# Nanobody mutations against a bacterial regulatory protein

The target is a bacterial transcriptional regulatory protein, C terminal.

Target sequence: MQGNPVELTPTEYKLLELFLTHPGQVLSRLQLIEKVQGYAFEGYERTVDSHIKNLRKKLGDSYGEPRYIKTVYGVGYKLAGDSCG

Starting nanobody, numbered sequentially along the chain: QVQLVESGGGLVQAGGSLRLSCAASGSFSYSLAAGWYRQAPGKQRELVATIFVGGGTNYADSVKGRFTISRDNAKNTVYLQMNSLKPEDTAVYYCRHRNPGDHRLVDYWGQGTQVTVSS

Here is the predicted structure of the unmutated complex.
Amino acid sequence: MQGNPVELTPTEYKLLELFLTHPGQVLSRLQLIEKVQGYAFEGYERTVDSHIKNLRKKLGDSYGEPRYIKTVYGVGYKLAGDSCG
Amino acid sequence: QVQLVESGGGLVQAGGSLRLSCAASGSFSYSLAAGWYRQAPGKQRELVATIFVGGGTNYADSVKGRFTISRDNAKNTVYLQMNSLKPEDTAVYYCRHRNPGDHRLVDYWGQGTQVTVSS
């Protein structure tokens, strides 16, 4: 059975795609900006944080769902889960 | 297009084991995550276990150490090995796949399989 699809903005989808293709990697805010926008700007890290916040909300990082995107404080973001159980 | 079929449920005594299977059929696409949820009568559906695209896993605290989620990509099948079962584990267990595509995130759910643990 298929549930209702969740629409993602182009930026949100690019971010999700980056995490999907780099499982286990911590991607810095600057790396995320560079890959999404094609170049990095100092001071744009807050914009990435807003996109991550919105993506987390759409993924359901709330009650009853697994945490999909982890914050690695001082470093960046990664797809959640251990590669070993 | 993707259809999920759960199997392996049933009646089992406390302390026993069951292995649930979730076979995906139709057009299989890359999943962000696959997992198992359960719903007991009168309760909200709750997450049991998740396996992410990279192989990482996550478990509810109530099942950690007793349940193991795994995946066989060749068979497009996700498993839940349930050991040391307790009456509190009695529920309908649902398989879920979350698939990104076309700037969307699509959820697929199975119909559920009943697990009943007797004392």

All structures and changes in binding described here are computed, not measured.

## Mutant 1: H103L

Does H103L, in CDR3, impair binding to the target?

Prediction: No, it improves binding. Leucine keeps the histidine's backbone hydrogen bond to target L8 and its packing against target Y13, but gives up target P10. A nonpolar side chain may suit the tyrosine ring better, although the pose also shifts, and binder F28 and Y30 pick up target E17 and P23. This mutant becomes the incumbent, the best design so far and the parent of the next mutant.

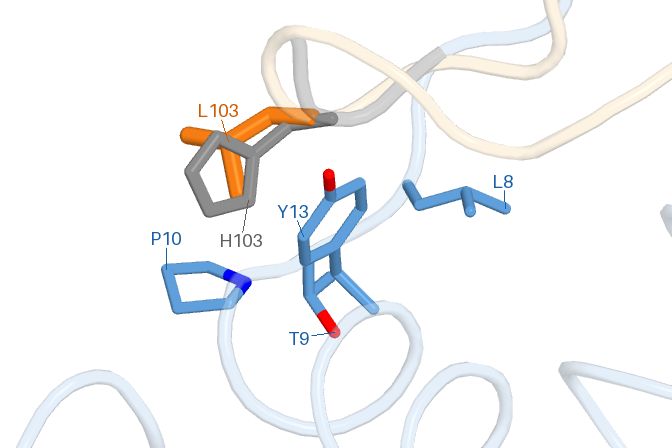
H103L beside target L8, P10 and Y13, with the old side chain gray, the new one orange and target residues blue. The close-ups each come from a single predicted structure, whose polar contacts are dashed; the text goes by what most predictions agree on, which may be fewer bonds.

## Mutant 2: V53L and V106T

What is the verdict on V53L in CDR2 with V106T in CDR3?

Prediction: Strongly detrimental. Binder V53 rests against target Y68 and L79, whereas leucine only grazes target L20. Binder V106 has no stable contact, and threonine adds little. The lost hydrophobic packing may be responsible, but this pair cannot separate the mutations.

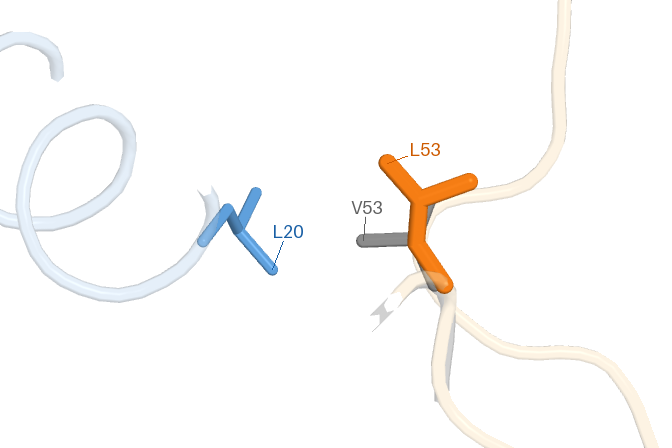
V53L near target L20, with the old binder laid onto the new pose.

## Mutant 3: R104I

What does R104I, in CDR3, do to binding?

Prediction: It weakens binding. Arginine only skims the target, while isoleucine packs against target P5 and E7. Despite that gain, the pose shifts and binder F28 and Y30 lose target E17 and P23. Removing a positive charge near the acidic E7 may also be costly.

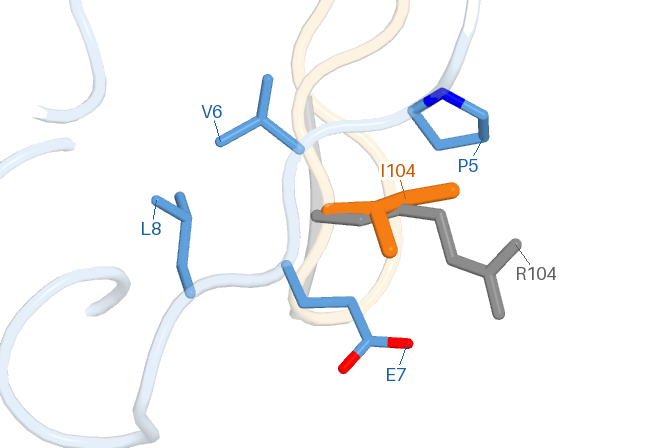
R104I beside target P5, V6, E7 and L8.

## Mutant 4: G54L and R104I

How would you characterise the effect of G54L, in CDR2, combined with R104I?

Prediction: Unfavourable; binding suffers. Binder G54 forms a backbone hydrogen bond with target R67, which leucine trades for packing on target P23, L79 and G81. Binder I104 packs along target P5 to E7, and the pose moves again. R104I alone is already unfavourable, so the part played by G54L is unclear.

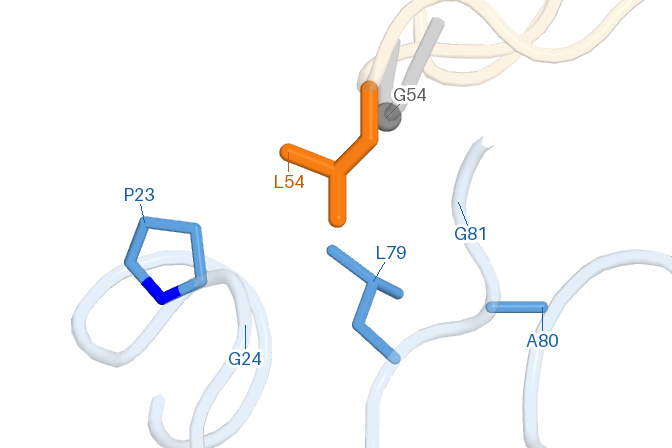
G54L near target P23, L79 and G81, with the old binder laid onto the new pose.

## Mutant 5: P100L and D102G

How do P100L and D102G, both in CDR3, affect affinity for the target?

Prediction: Affinity increases. Leucine keeps the proline's packing on target Y13 and L16, though not L20. Binder residue 102 only brushes target Y13, before and after. The pose shifts, and binder Y30 now hydrogen-bonds to target E17 and lies against L20. Losing a proline and gaining a glycine may let the loop settle differently, but neither mutation can take sole credit. Both enter the incumbent.

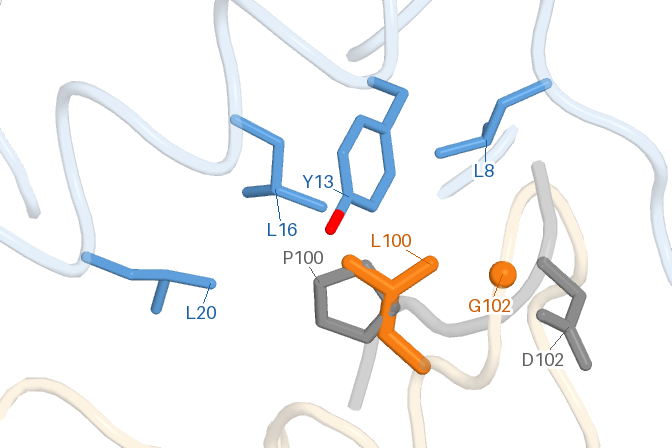
P100L and D102G with target L8, Y13, L16 and L20.

## Mutant 6: G54D and L100Y

Do G54D in CDR2 and L100Y in CDR3 impair binding?

Prediction: Yes, severely. In the incumbent, binder G54 lies lightly against target L79 to G81, and binder L100 packs on target Y13 and L16. The mutant cannot be placed reliably, so its contacts are unknown. A charge at 54 or a bulky ring at 100 could each fit poorly.

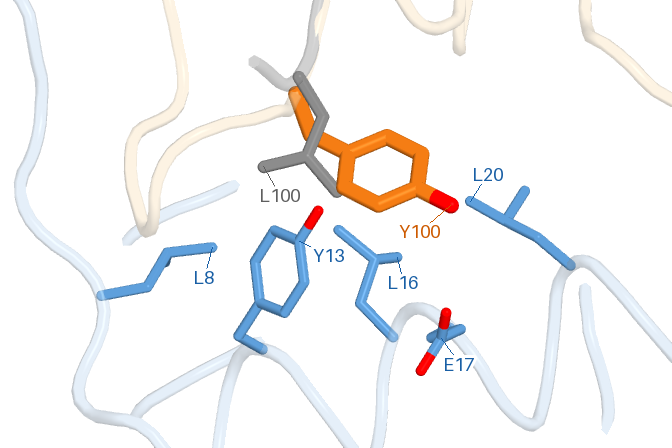
L100Y with target Y13, L16, E17 and L20.

## Mutant 7: G56N and N58L

What is the verdict on G56N with N58L, both in CDR2?

Prediction: Beneficial. Binder G56 makes only glancing contact, whereas asparagine hydrogen-bonds to the backbone of target R67 and packs on target G81. Binder residue 58 leans on R67 before and after, and leucine may suit the nonpolar stem of that arginine. The added hydrogen bond is a plausible contributor, though it is not tested separately. Both mutations join the incumbent.

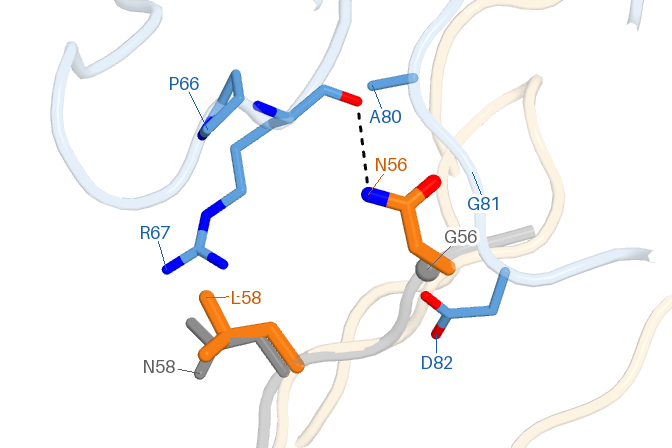
G56N and N58L with target P66, R67, G81 and D82.

## Mutant 8: G54L and R104I

What do G54L and R104I do to binding in this newer incumbent?

Prediction: They weaken it. Leucine turns the light touch of binder G54 into packing on target L79 and G81. Isoleucine at 104 contacts target E7 instead of P5, and binder L103 loses target P10, a contact it has regained since mutant 1. Added hydrophobic bulk again brings no predicted benefit.

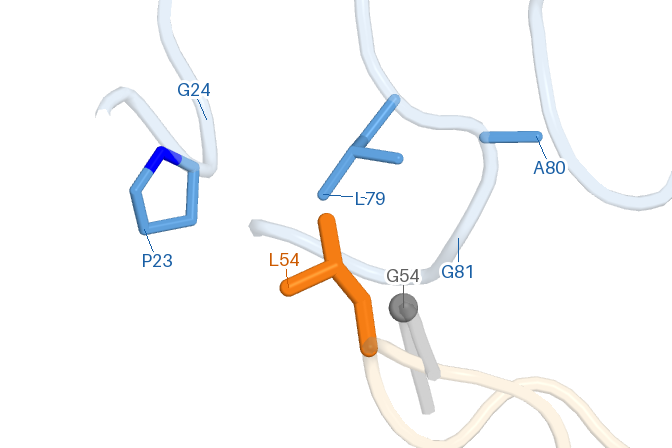
G54L near target P23, L79, A80 and G81.

## Mutant 9: L32I

How would you characterise the effect of L32I, in CDR1?

Prediction: Unfavourable; binding suffers. Both isomers pack on target L20, but the pose shifts and binder Y30 loses its hold on target E17 and L20. Isoleucine branches closer to the backbone, which may change how CDR1 sits against this target helix.

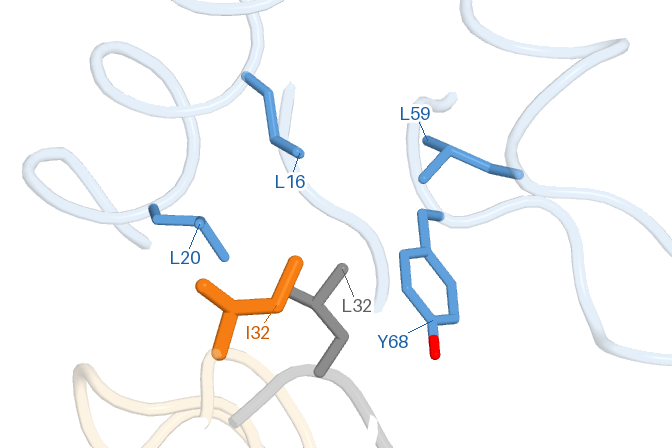
L32I with target L16, L20, L59 and Y68.

## Mutant 10: N99Q and D107T

How do N99Q and D107T, both in CDR3, affect affinity?

Prediction: Affinity decreases. Neither asparagine nor glutamine at 99 holds a lasting contact, and threonine at 107 keeps the aspartate's backbone hydrogen bond to target G3. Binder L103 loses target P10, while binder R98 gains packing on target L59. These small differences do not clearly explain the result.

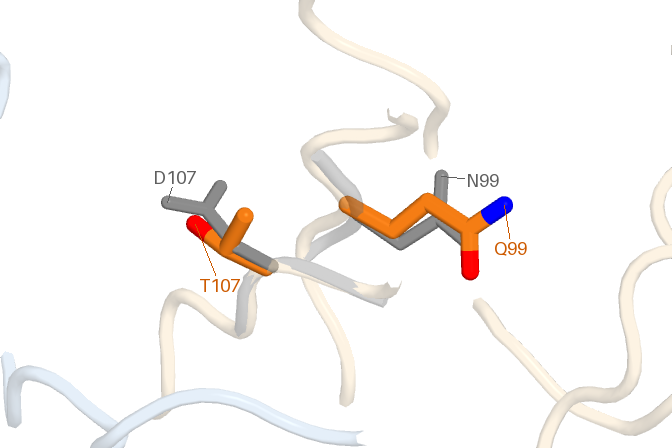
D107T and N99Q, with no target residue close enough to be drawn.

## Mutant 11: V106T and D107T

Do the neighbouring CDR3 mutations V106T and D107T impair binding?

Prediction: No; binding is left essentially intact. Threonine at 106 keeps the valine's contact with target Q2 but not P5. The bond from binder 107 to target G3 survives, as it needs only backbone atoms. Binder R98 trades a hydrogen bond to target Y68 for one to the backbone of target K58. With no clear gain, the incumbent stays.

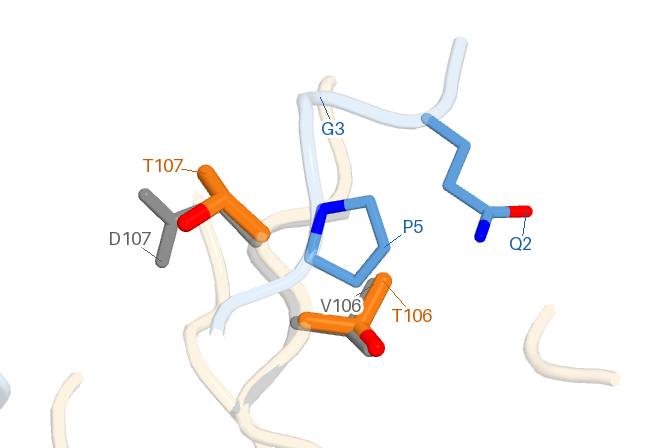
V106T and D107T with target Q2, G3 and P5.

## Mutant 12: L32I and D107T

What is the verdict on L32I in CDR1 with D107T in CDR3?

Prediction: Strongly detrimental. Isoleucine keeps target L20 and adds Y68, and threonine retains the bond to target G3. However, binder F52, N56 and L58 all lose target R67. Since L32I is unfavourable alone, it is the likelier cause, though D107T may deepen the loss.

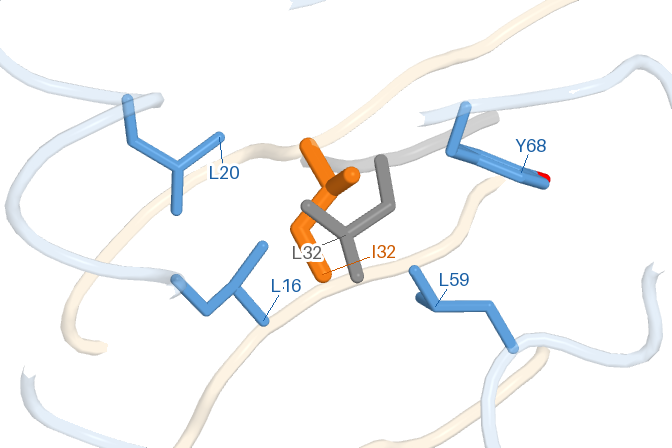
L32I with target L16, L20, L59 and Y68.

## Mutant 13: V53T and R98L

What do V53T in CDR2 and R98L in CDR3 do to binding?

Prediction: They weaken it greatly. Binder R98 hydrogen-bonds to target Y68 and the backbone of target L59. Leucine can make neither bond and merely rests on Y68. At 53, polar threonine loosens the valine's contact with target L20. Either loss could matter, and binder Y30 and N56 also lose their hydrogen bonds.

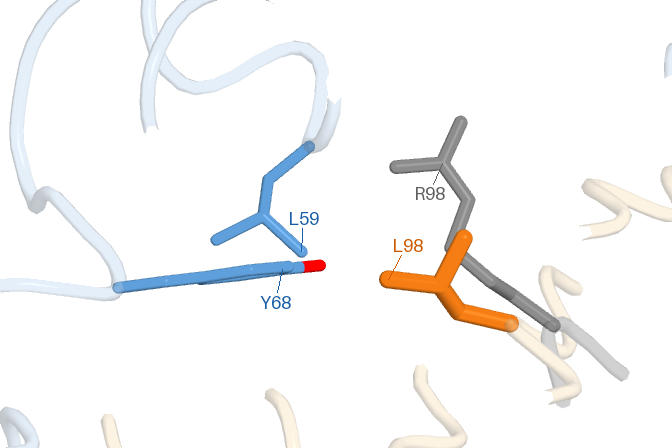
R98L with target L59 and Y68.

## Mutant 14: V106T

How would you characterise the effect of V106T alone, in CDR3?

Prediction: Neutral; binding is about unaltered. Threonine, shaped much like valine, keeps target Q2 and loses P5, apparently a dispensable contact. This points to V53L as the problem in mutant 2, although that had an earlier parent. The incumbent is retained.

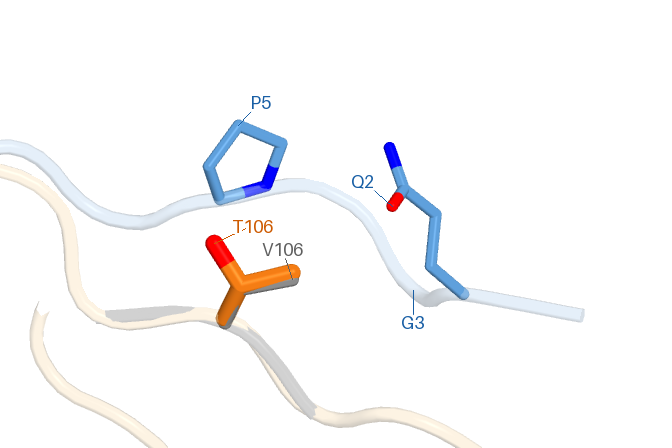
V106T with target Q2, G3 and P5.

## Mutant 15: R98L and V106T

How do R98L and V106T, both in CDR3, affect affinity?

Prediction: Affinity decreases sharply. Leucine at 98 loses both of the arginine's hydrogen bonds and hardly reaches target L59 or Y68. Binder residue 106 moves from target Q2 and P5 to G3. The pose shifts, taking binder Y30 off target E17 and L20. Because V106T alone is neutral, R98L probably drives the loss.

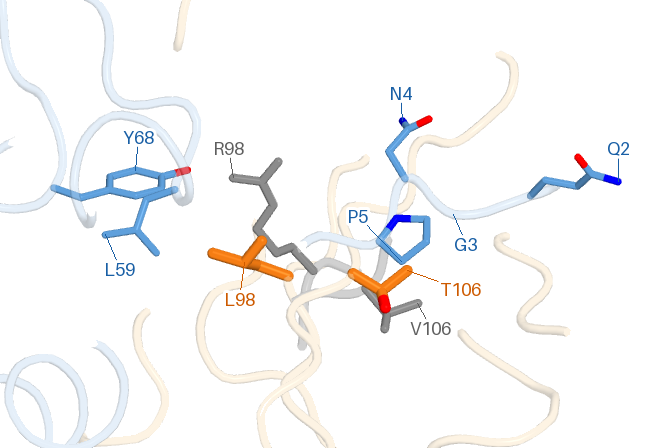
V106T and R98L with target Q2, G3, P5, L59 and Y68.

## Mutant 16: N56D and Y108H

Do N56D in CDR2 and Y108H in CDR3 impair binding?

Prediction: Yes, binding is impaired. Aspartate still packs on target G81 but loses the bond to the backbone of target R67, perhaps because it lacks asparagine's amide donor. Histidine at 108 only skims target Q2, where tyrosine packs. Binder D107 and W109 also lose their backbone bonds to target G3 and M1, so either mutation could be responsible.

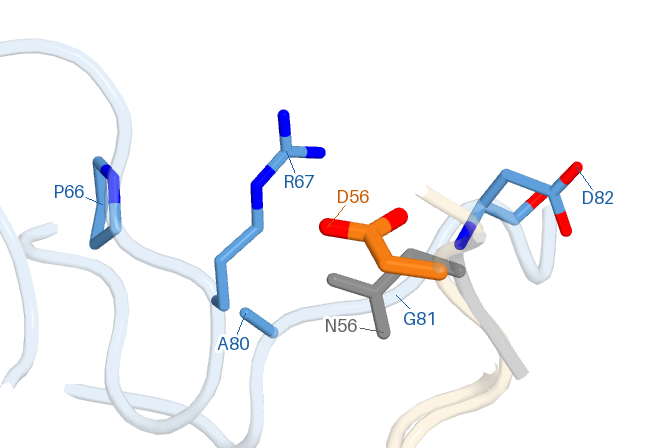
N56D with target P66, R67, G81 and D82.

## Mutant 17: L32P and L58N

What is the verdict on L32P in CDR1 with L58N in CDR2?

Prediction: Detrimental. Proline scarcely reaches target L20, which binder L32 packs against. Restoring asparagine at 58 reduces leucine's packing on target R67 to a light touch. Both positions give up nonpolar contact, and their separate costs are unknown.

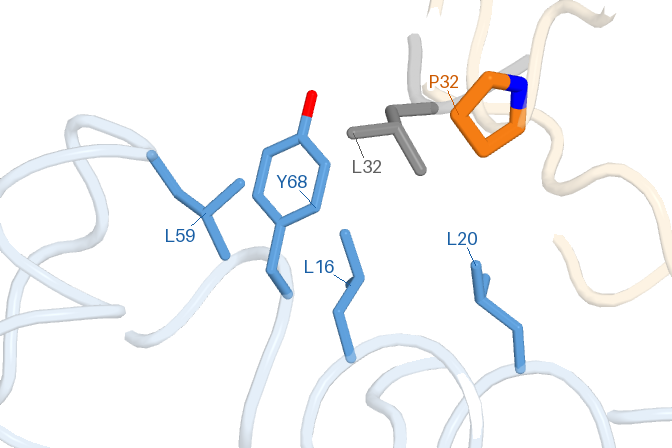
L32P with target L16, L20, L59 and Y68.

## Mutant 18: A33I and G54I

What do A33I in CDR1 and G54I in CDR2 do to binding?

Prediction: They weaken it greatly. Isoleucine at 33 packs on target Y68, which alanine only brushes. Binder residue 54 leaves the edge of target L79 to D82 and packs on target P23. The pose shifts and binder Y30 loses target E17 and L20, so the added bulk may displace a better arrangement.

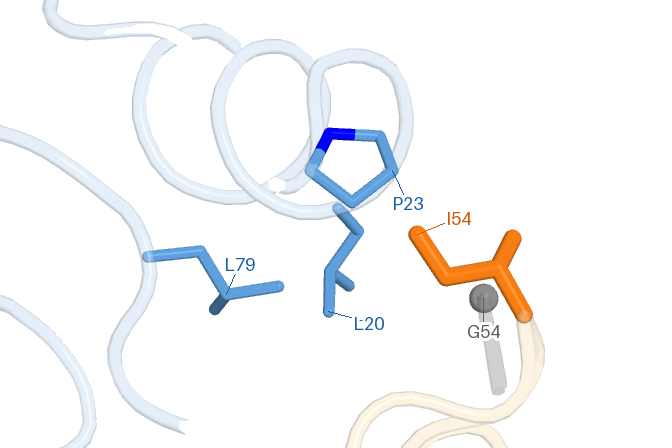
G54I near target L20, P23 and L79, with the old binder laid onto the new pose.

## The final design

The best design is mutant 7, carrying G56N, N58L, P100L, D102G and H103L. It is predicted to bind far better than the starting nanobody, with a confidently modelled interface.

Final sequence: QVQLVESGGGLVQAGGSLRLSCAASGSFSYSLAAGWYRQAPGKQRELVATIFVGGNTLYADSVKGRFTISRDNAKNTVYLQMNSLKPEDTAVYYCRHRNLGGLRLVDYWGQGTQVTVSS

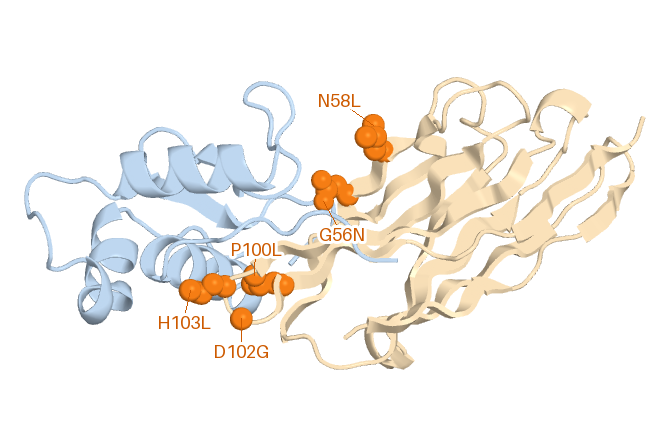
The final complex, with the target pale blue, the binder pale orange and side chains that differ from the start as orange spheres.

## What this target wants

Along the target helix bearing Y13, L16 and L20, the predictions favour aliphatic side chains: binder L32, V53, L100 and L103. Shape appears to matter, since even isoleucine at 32 is unfavourable. Binder Y30 adds a hydrogen bond to target E17, which several poorer mutants lose.

Around target L59, R67 and Y68, the predictions favour hydrogen-bonding side chains at binder R98 and N56, supported by packing from binder F52 and L58. The target's N-terminal stretch pairs with the backbone of binder 103, 105, 107 and 109, while binder L105 packs on target V6, L8 and L59. Threonine is tolerated at 106 without predicted gain.

The predictions argue against hydrophobic replacements for binder R98 or R104. They also favour keeping V53 and G54, although substitutions there are only tested in pairs. Extra packing brings no predicted benefit in the mutants that also lose these established contacts.